The target is a response regulator receiver domain-containing protein from Sphingobacteriaceae. The site is a helical surface with exposed hydrophobic side chains, bordered by acidic residues and a short loop.

Target sequence: MKKLIYVLEDDEDIRDILSIFFSDFDLEVKTFEDIKGFKEVMEISIPDLYILDINLPDGSGLDLADCIAAKDSTKNIPILLMSAHMNTQDISDSKFIKGFIQKPFDLYFMKEKVMELLAAS

The binder is a nanobody, starting from: QVQLQESGGGLVQPGGSLRLSCAASGRIISIKIPSWFRQAPGKEREFVAVASEVLIPPFYADSVQGRFTVSRDDAKNTVYLQMNSLKPEDTAVYYCAIKASTRGVPSGLYWGQGTQVTVSA

Modelled complex:
């Protein structure tokens, strides 16, 4: 059964690159451009990994990460954050945030981290 | 309409080089995500390379990294794949795939018709 990744990112090029890239690794990728669309499926379908941009047009990916971590159904699903700028001390206290991807990003690093997290789950 | 024309394929000996070109024409404002795929006879299409301004560096499949290079000439709306140190397993039909910003036609991923590369002694 294919592993499922949810990507929340308002940049269409980043969403398209991640969909193209991970489709080659027998992974299913579902992308969302805003928090509203993400929340419509959040209660219905649970992925194996969340990749969240911190700055979104309708809110903060950090606040959404906290919401994910607070629910029994999703609290153990790993979260990767993406940001143009991020102080690692701001995320060091969360047990469910497993990494940080700085933009513009390195697909080699992202691939390594994604595959590591999916293998551990 | 947006049309892609690949060229530069052919027959080459192992260890040789080829340069593939992908010229985009039609109502294009800019090339956003240039990528290359290949399909060997009887096999599924596989990813080769992708470049974008949101990626640093461009990404290459493990099987071609260090040997292939993507480049572009935005003035000509043309994407290139420089292939060095070619091996028999590189034999395939090569396709360019481009997401482009367009005027008056649908945005999306556009595909070329493919160009054959054959590496044989």
């Amino acid at each position: 059964m294919k592993k499922l990744i949810y990507v929340l990112e308002d940049d269409e090029d980043i969403r398209d690159i991640l969909s193209i890239f991970f489709s080659d690794f027998d992974l299913e990728v579902k992308t969302f451009e805003d928090i509203k669309g993400f929340k419509e499926v959040m209660e219905i379908s649970i992925p194996d990994l969340y990749i969240l941009d911190i700055n979104l047009p309708d809110g903060s990916g950090l606040d959404l990460a906290d919401c994910i971590a607070a629910k029994d159904s999703t609290k153990n699903i790993p979260i990767l954050l993406m940001s143009a700028h991020m102080n690692t001390q701001d995320i060091s206290d969360s047990k469910f945030i497993k990494g940080f991807i700085q933009k513009p990003f390195d697909l080699y690093f992202m691939k390594e981290k994604v595959m590591e997290l999916l293998a551990a789950s | 309409q947006v049309q892609l024309q690949e060229s530069g394929g052919g027959l080459v000996q192992p260890g040789g080089s080829l340069r593939l070109s992908c010229a985009a024409s039609g109502r294009i404002i800019s090339i956003k995500i240039p990528s290359w795929f290949r399909q060997a006879p009887g096999k599924e299409r596989e990813f080769v390379a992708v470049a974008s301004e949101v990626l640093i560096p461009p990404f290459y499949a493990d099987s071609v990294q260090g040997r292939f290079t993507v480049s572009r000439d935005d003035a000509k709306n043309t994407v290139y794949l420089q292939m060095n140190s070619l091996k028999p397993e590189d034999t395939a039909v090569y396709y360019c795939a481009i997401k482009a910003s367009t005027r008056g036609v649908p945005s999306g991923l556009y595909w070329g018709q493919g160009t054959q590369v054959t590496v044989s002694a």

Nothing here was measured: both the structures and the effects of mutations are computed predictions. Numbering runs sequentially along each chain, not by an antibody scheme.

Initially, the binder's CDR2 lies along target loop residues P104 and F105, while its K32 and K99 meet the acidic border. All mutations are in the binder, and each variant is built on the best design so far, the template.

Carrying S52→Y and L55→P, the binder is predicted to attach far less firmly. In CDR2, S52 only grazes target I17, whereas L55 nestles against target I17, F105 and L107. The variant cannot be placed reliably. Proline could remove packing and distort the loop, or tyrosine could crowd it.

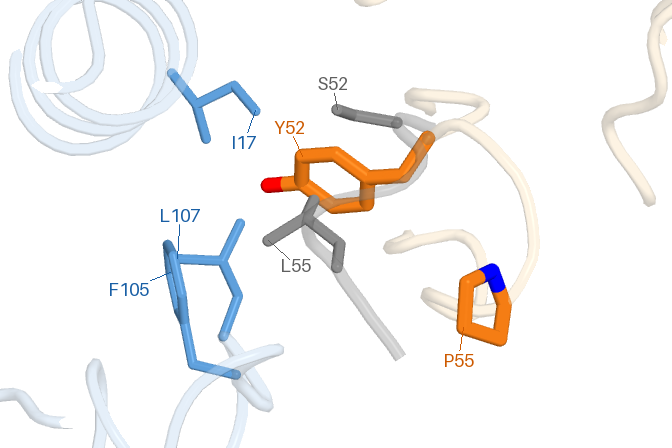
L55→P and S52→Y laid onto the earlier pose, with old side chains gray, new ones orange, and target I17, F105 and L107 blue. In every panel, a dashed line is a polar contact in that particular model; only those that persist from model to model count as bonds in the text.

The I33→V, S52→A, L55→V and L109→I variant is a weaker predicted binder than the template. In CDR1, V33 keeps target I17 but loses D13. A52 now rests against target I17, and V55 and I109 keep their predecessors' partners. Shorter side chains at 33 and 55 may fill the interface less snugly, though neither is tested alone.

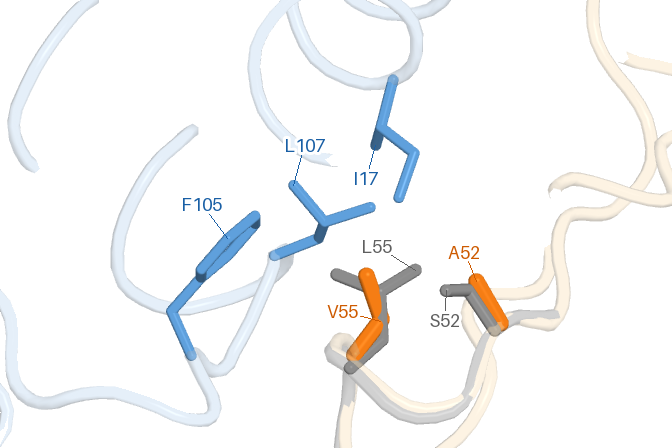
L55→V and S52→A beside target I17, F105 and L107.

Here is the call for I56→T: predicted binding is about flat. Both versions of this CDR2 residue touch target P104 and form a main-chain hydrogen bond with target F105, which may matter more than side-chain hydrophobicity. Framework F47 loses its hold on target D24 at no evident cost. The template stays.

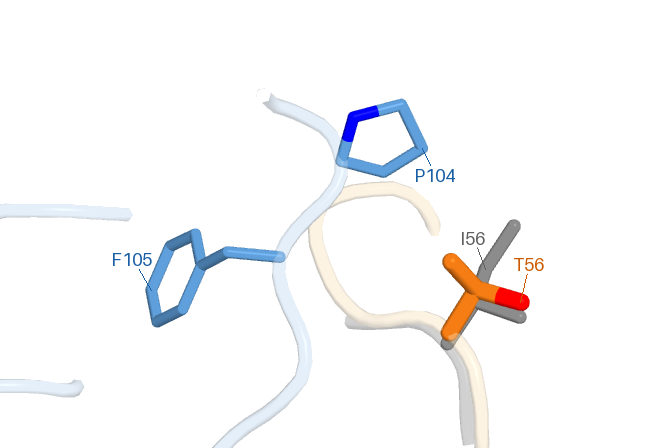
I56→T beside target P104 and F105.

With I56→P and S101→T, the modelled interaction suffers. P56 loses the contacts with target P104 and F105, binder V54 loses its own backbone bond to F105, and P57 leaves target Y108. Binder V50 does pick up target I20, while CDR3 position 101 makes no lasting contact either way. Proline is the likelier culprit, since it lacks an amide hydrogen and restricts the backbone.

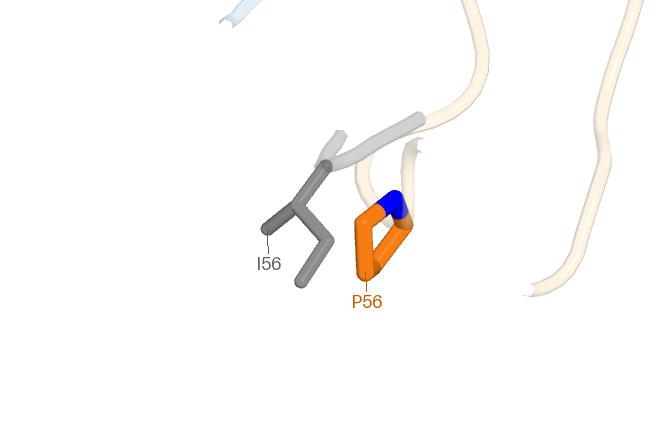
I56→P, with the old binder laid onto the new pose and no target residue near enough to draw.

With E53→Y, L55→F, F59→I and K99→Y, expect the binder to attach much less firmly. In the template, E53 skims target P104, L55 and F59 cover hydrophobic surface, and CDR3's K99 forms salt bridges with target E12, D13 and D16. No dependable pose emerges for the variant. Losing that charge and reshaping the hydrophobic contacts are both plausible causes.

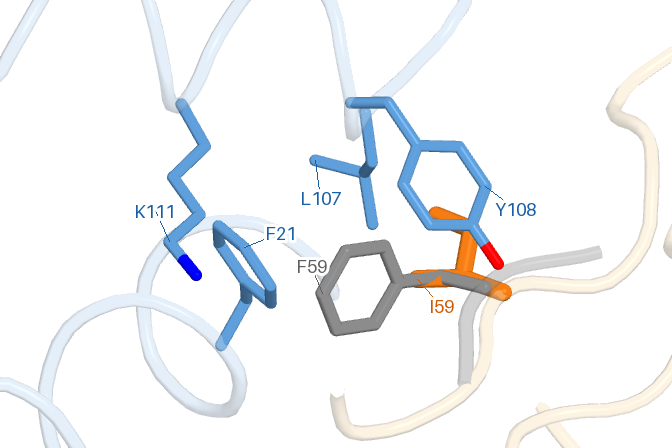
F59→I laid onto the earlier pose, with target F21, L107, Y108 and K111.

The V54→I, L55→F, F59→I and L109→V variant is computed to be a far weaker binder than the template. V54 normally sits against target I14 and L109 against target I20, but the new arrangement is too uncertain to read. K99 is intact this time, so suspicion falls on the shared L55→F and F59→I pair, without proving either guilty.

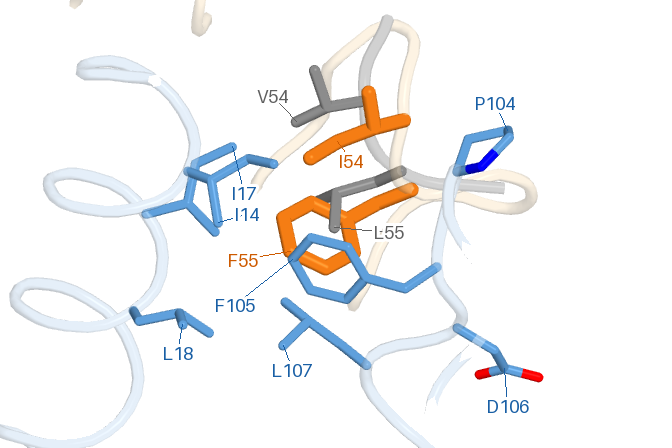
V54→I and L55→F laid onto the earlier pose, near target I14, I17, F105 and L107.

For P57→R, the prediction is that binding is sharply up. Arginine keeps proline's contact with target Y108 and adds a salt bridge to target D106, while neighbouring I56 gains packing against target F105 and D106. The charge pairing probably helps, and removing proline may also let CDR2 settle closer. This becomes the template.

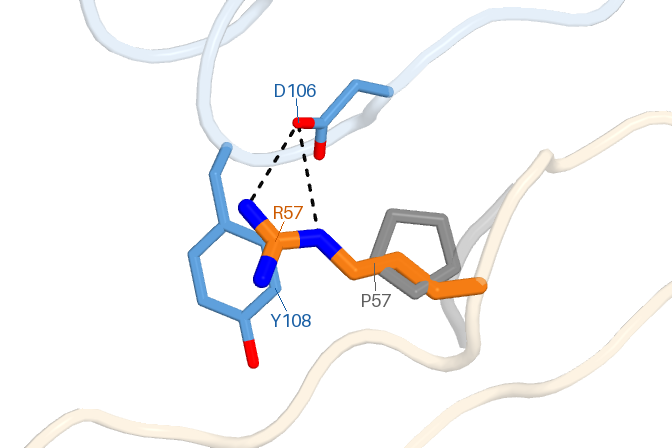
P57→R beside target D106 and Y108.

The predicted interaction between the target and the K32→R and V54→L variant benefits. R32 preserves lysine's packing and salt bridge with target D13. L54 trades target I14 for D13, keeping I17 and the backbone bond to F105. Elsewhere, binder F47 and V50 gain contact with target I20 and K99 regains a salt bridge to D13, although F47 loses its backbone bond to target D24. The gain may reflect a general resettling, and both mutations are carried forward.

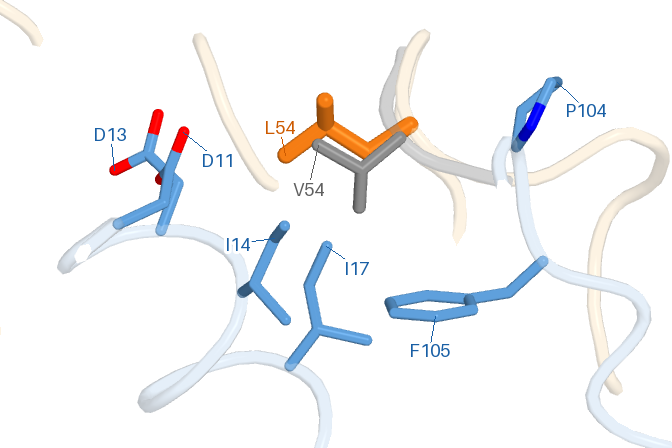
V54→L among target D13, I14, I17 and F105.

Carrying I56→T, the updated binder is expected to attach with about equal firmness. Threonine gives up packing against target D106 but adds a hydrogen bond to the backbone of target F105, and the main-chain pairing survives. It looks like an even trade, and I56 stays.

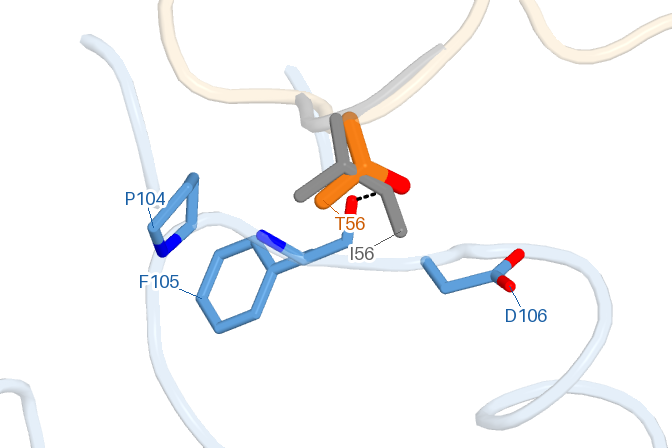
I56→T beside target P104, F105 and D106.

The L54→G variant is a much weaker predicted binder than the template. Leucine lies against target D13 and I17 while its backbone bonds to F105; with glycine, no convincing pose is found. Glycine could in principle make that backbone bond, so the likely problem is lost packing, a floppier CDR2, or both.

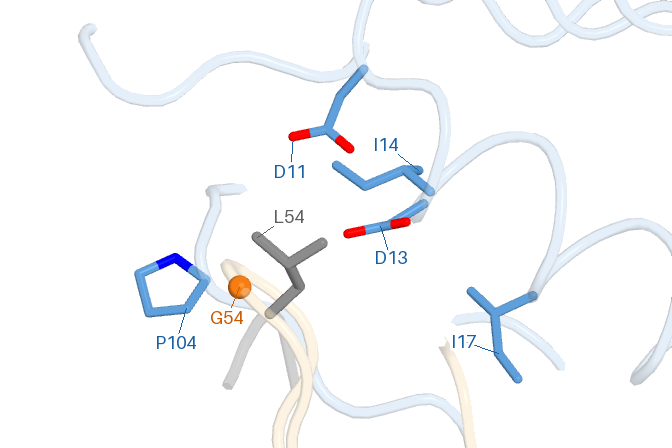
L54→G near target D13, I14, I17 and P104.

The call for I56→T with V105→G is that computed binding is roughly flat. T56 again exchanges contact with target D106 for a hydrogen bond to target F105. The binder's own position 105, in CDR3, has no stable contact as valine or glycine. The template is unchanged.

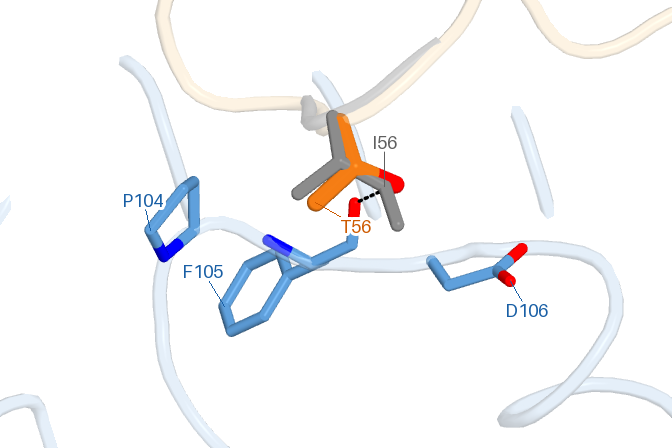
I56→T facing target P104, F105 and D106.

With I56→V, the modelled interaction is essentially unaffected. Valine retains the contacts with target P104, F105 and D106, including the backbone bond. Isoleucine's extra carbon seems dispensable, but valine is not adopted.

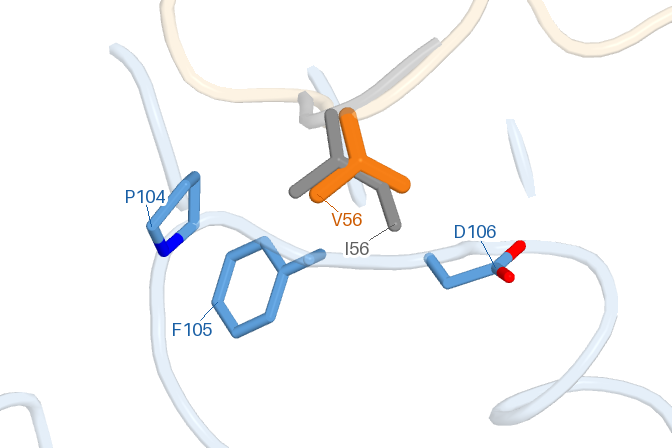
I56→V beside target P104, F105 and D106.

Carrying S107→P, the binder is predicted to hold on about as firmly as before. This CDR3 position makes no persistent contact in either form, which may be why it tolerates proline. Binder R32 loses some packing against target D13, and the mutation is not kept.

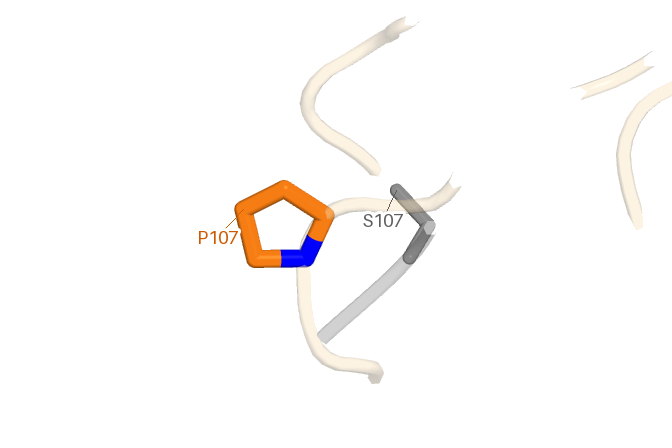
S107→P, with the old binder laid onto the new pose and no target residue within drawing range.

The E53→N, I56→R, P58→L and F59→W variant is modelled as a far weaker binder than the template. E53 and P58 only brush the target, but I56 pairs with its loop and F59 fits among target F21, L107, Y108 and K111. Tryptophan may be too bulky there. With so much of CDR2 changed and no trustworthy pose, the cause stays open.

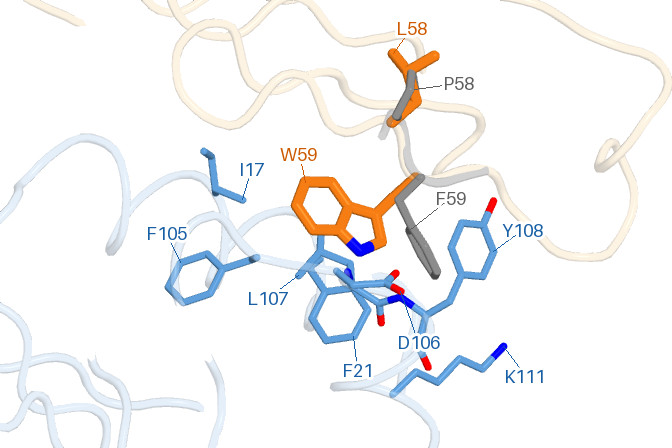
F59→W and P58→L laid onto the earlier pose, near target F21, L107, Y108 and K111.

For S30→R, I56→T, A100→L and L109→W, predicted binding is up. In CDR3, W109 keeps leucine's contact with target I20 and also reaches D16, packing against it and hydrogen bonding to it. R30 and L100, like the residues they replace, have no steady partners, and T56 makes its familiar trade. Binder K99 gains packing against target D13 as R32 loses it, and S52 leaves target I17.

Tryptophan is the most appealing explanation, since its broad ring and NH suit a boundary between hydrophobic and acidic surface, but it is not tested alone. All four mutations enter the template.

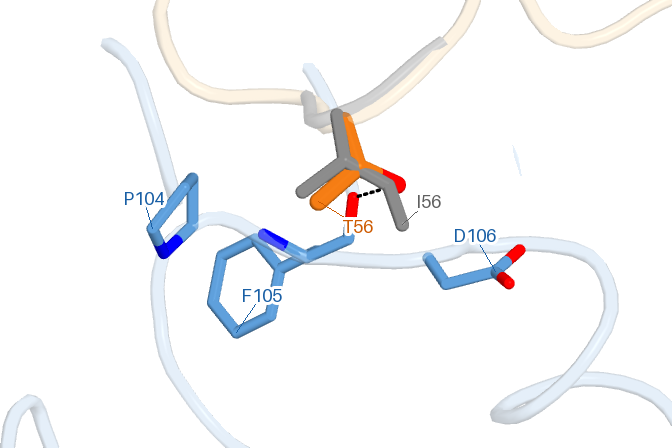
I56→T alongside target P104, F105 and D106.

With R32→Y and F59→H, the computed interaction suffers. Y32 only grazes target D13, where arginine made a salt bridge. H59 keeps target F21, L107 and Y108 but loses K111. Binder T56 also loses its extra hydrogen bond to target F105, while Q65 gains one to Y108. The missing charge and the more polar ring could each contribute, and neither mutation is kept.

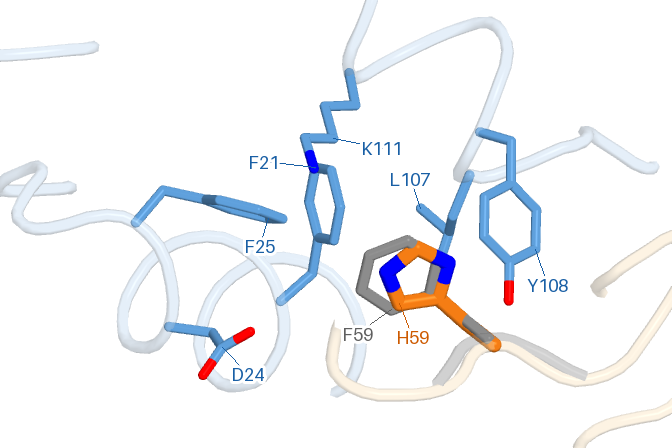
F59→H among target F21, L107, Y108 and K111.

The best design overall carries S30→R, K32→R, V54→L, I56→T, P57→R, A100→L and L109→W. It is predicted to bind far better than the start, with a confidently modelled interface.

Final sequence: QVQLQESGGGLVQPGGSLRLSCAASGRIIRIRIPSWFRQAPGKEREFVAVASELLTRPFYADSVQGRFTVSRDDAKNTVYLQMNSLKPEDTAVYYCAIKLSTRGVPSGWYWGQGTQVTVSA

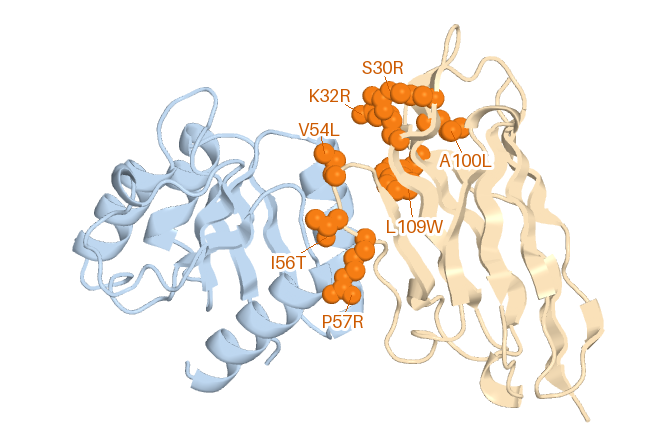
The final complex, with the target pale blue, the binder pale orange and side chains that differ from the start as orange spheres.

Against this target, the predictions favor a CDR2 whose backbone at 54 and 56 pairs with target F105. Around that pairing, they favor leucines at binder 54 and 55 over target I17, and phenylalanine at 59 against target F21, L107 and Y108. Position 56 accepts isoleucine, valine or threonine.

At the acidic border they favor positive side chains, most clearly R57 opposite target D106, along with R32 at target D13 and K99 at target E12, D13 and D16. Tryptophan at 109, spanning target D16 and I20, probably helps too.

The clearest thing to avoid is glycine at 54. Proline at 55 or 56, other replacements for L55 or F59, and loss of the charge at 32 or 99 also look unfavorable, though each appears only alongside other mutations.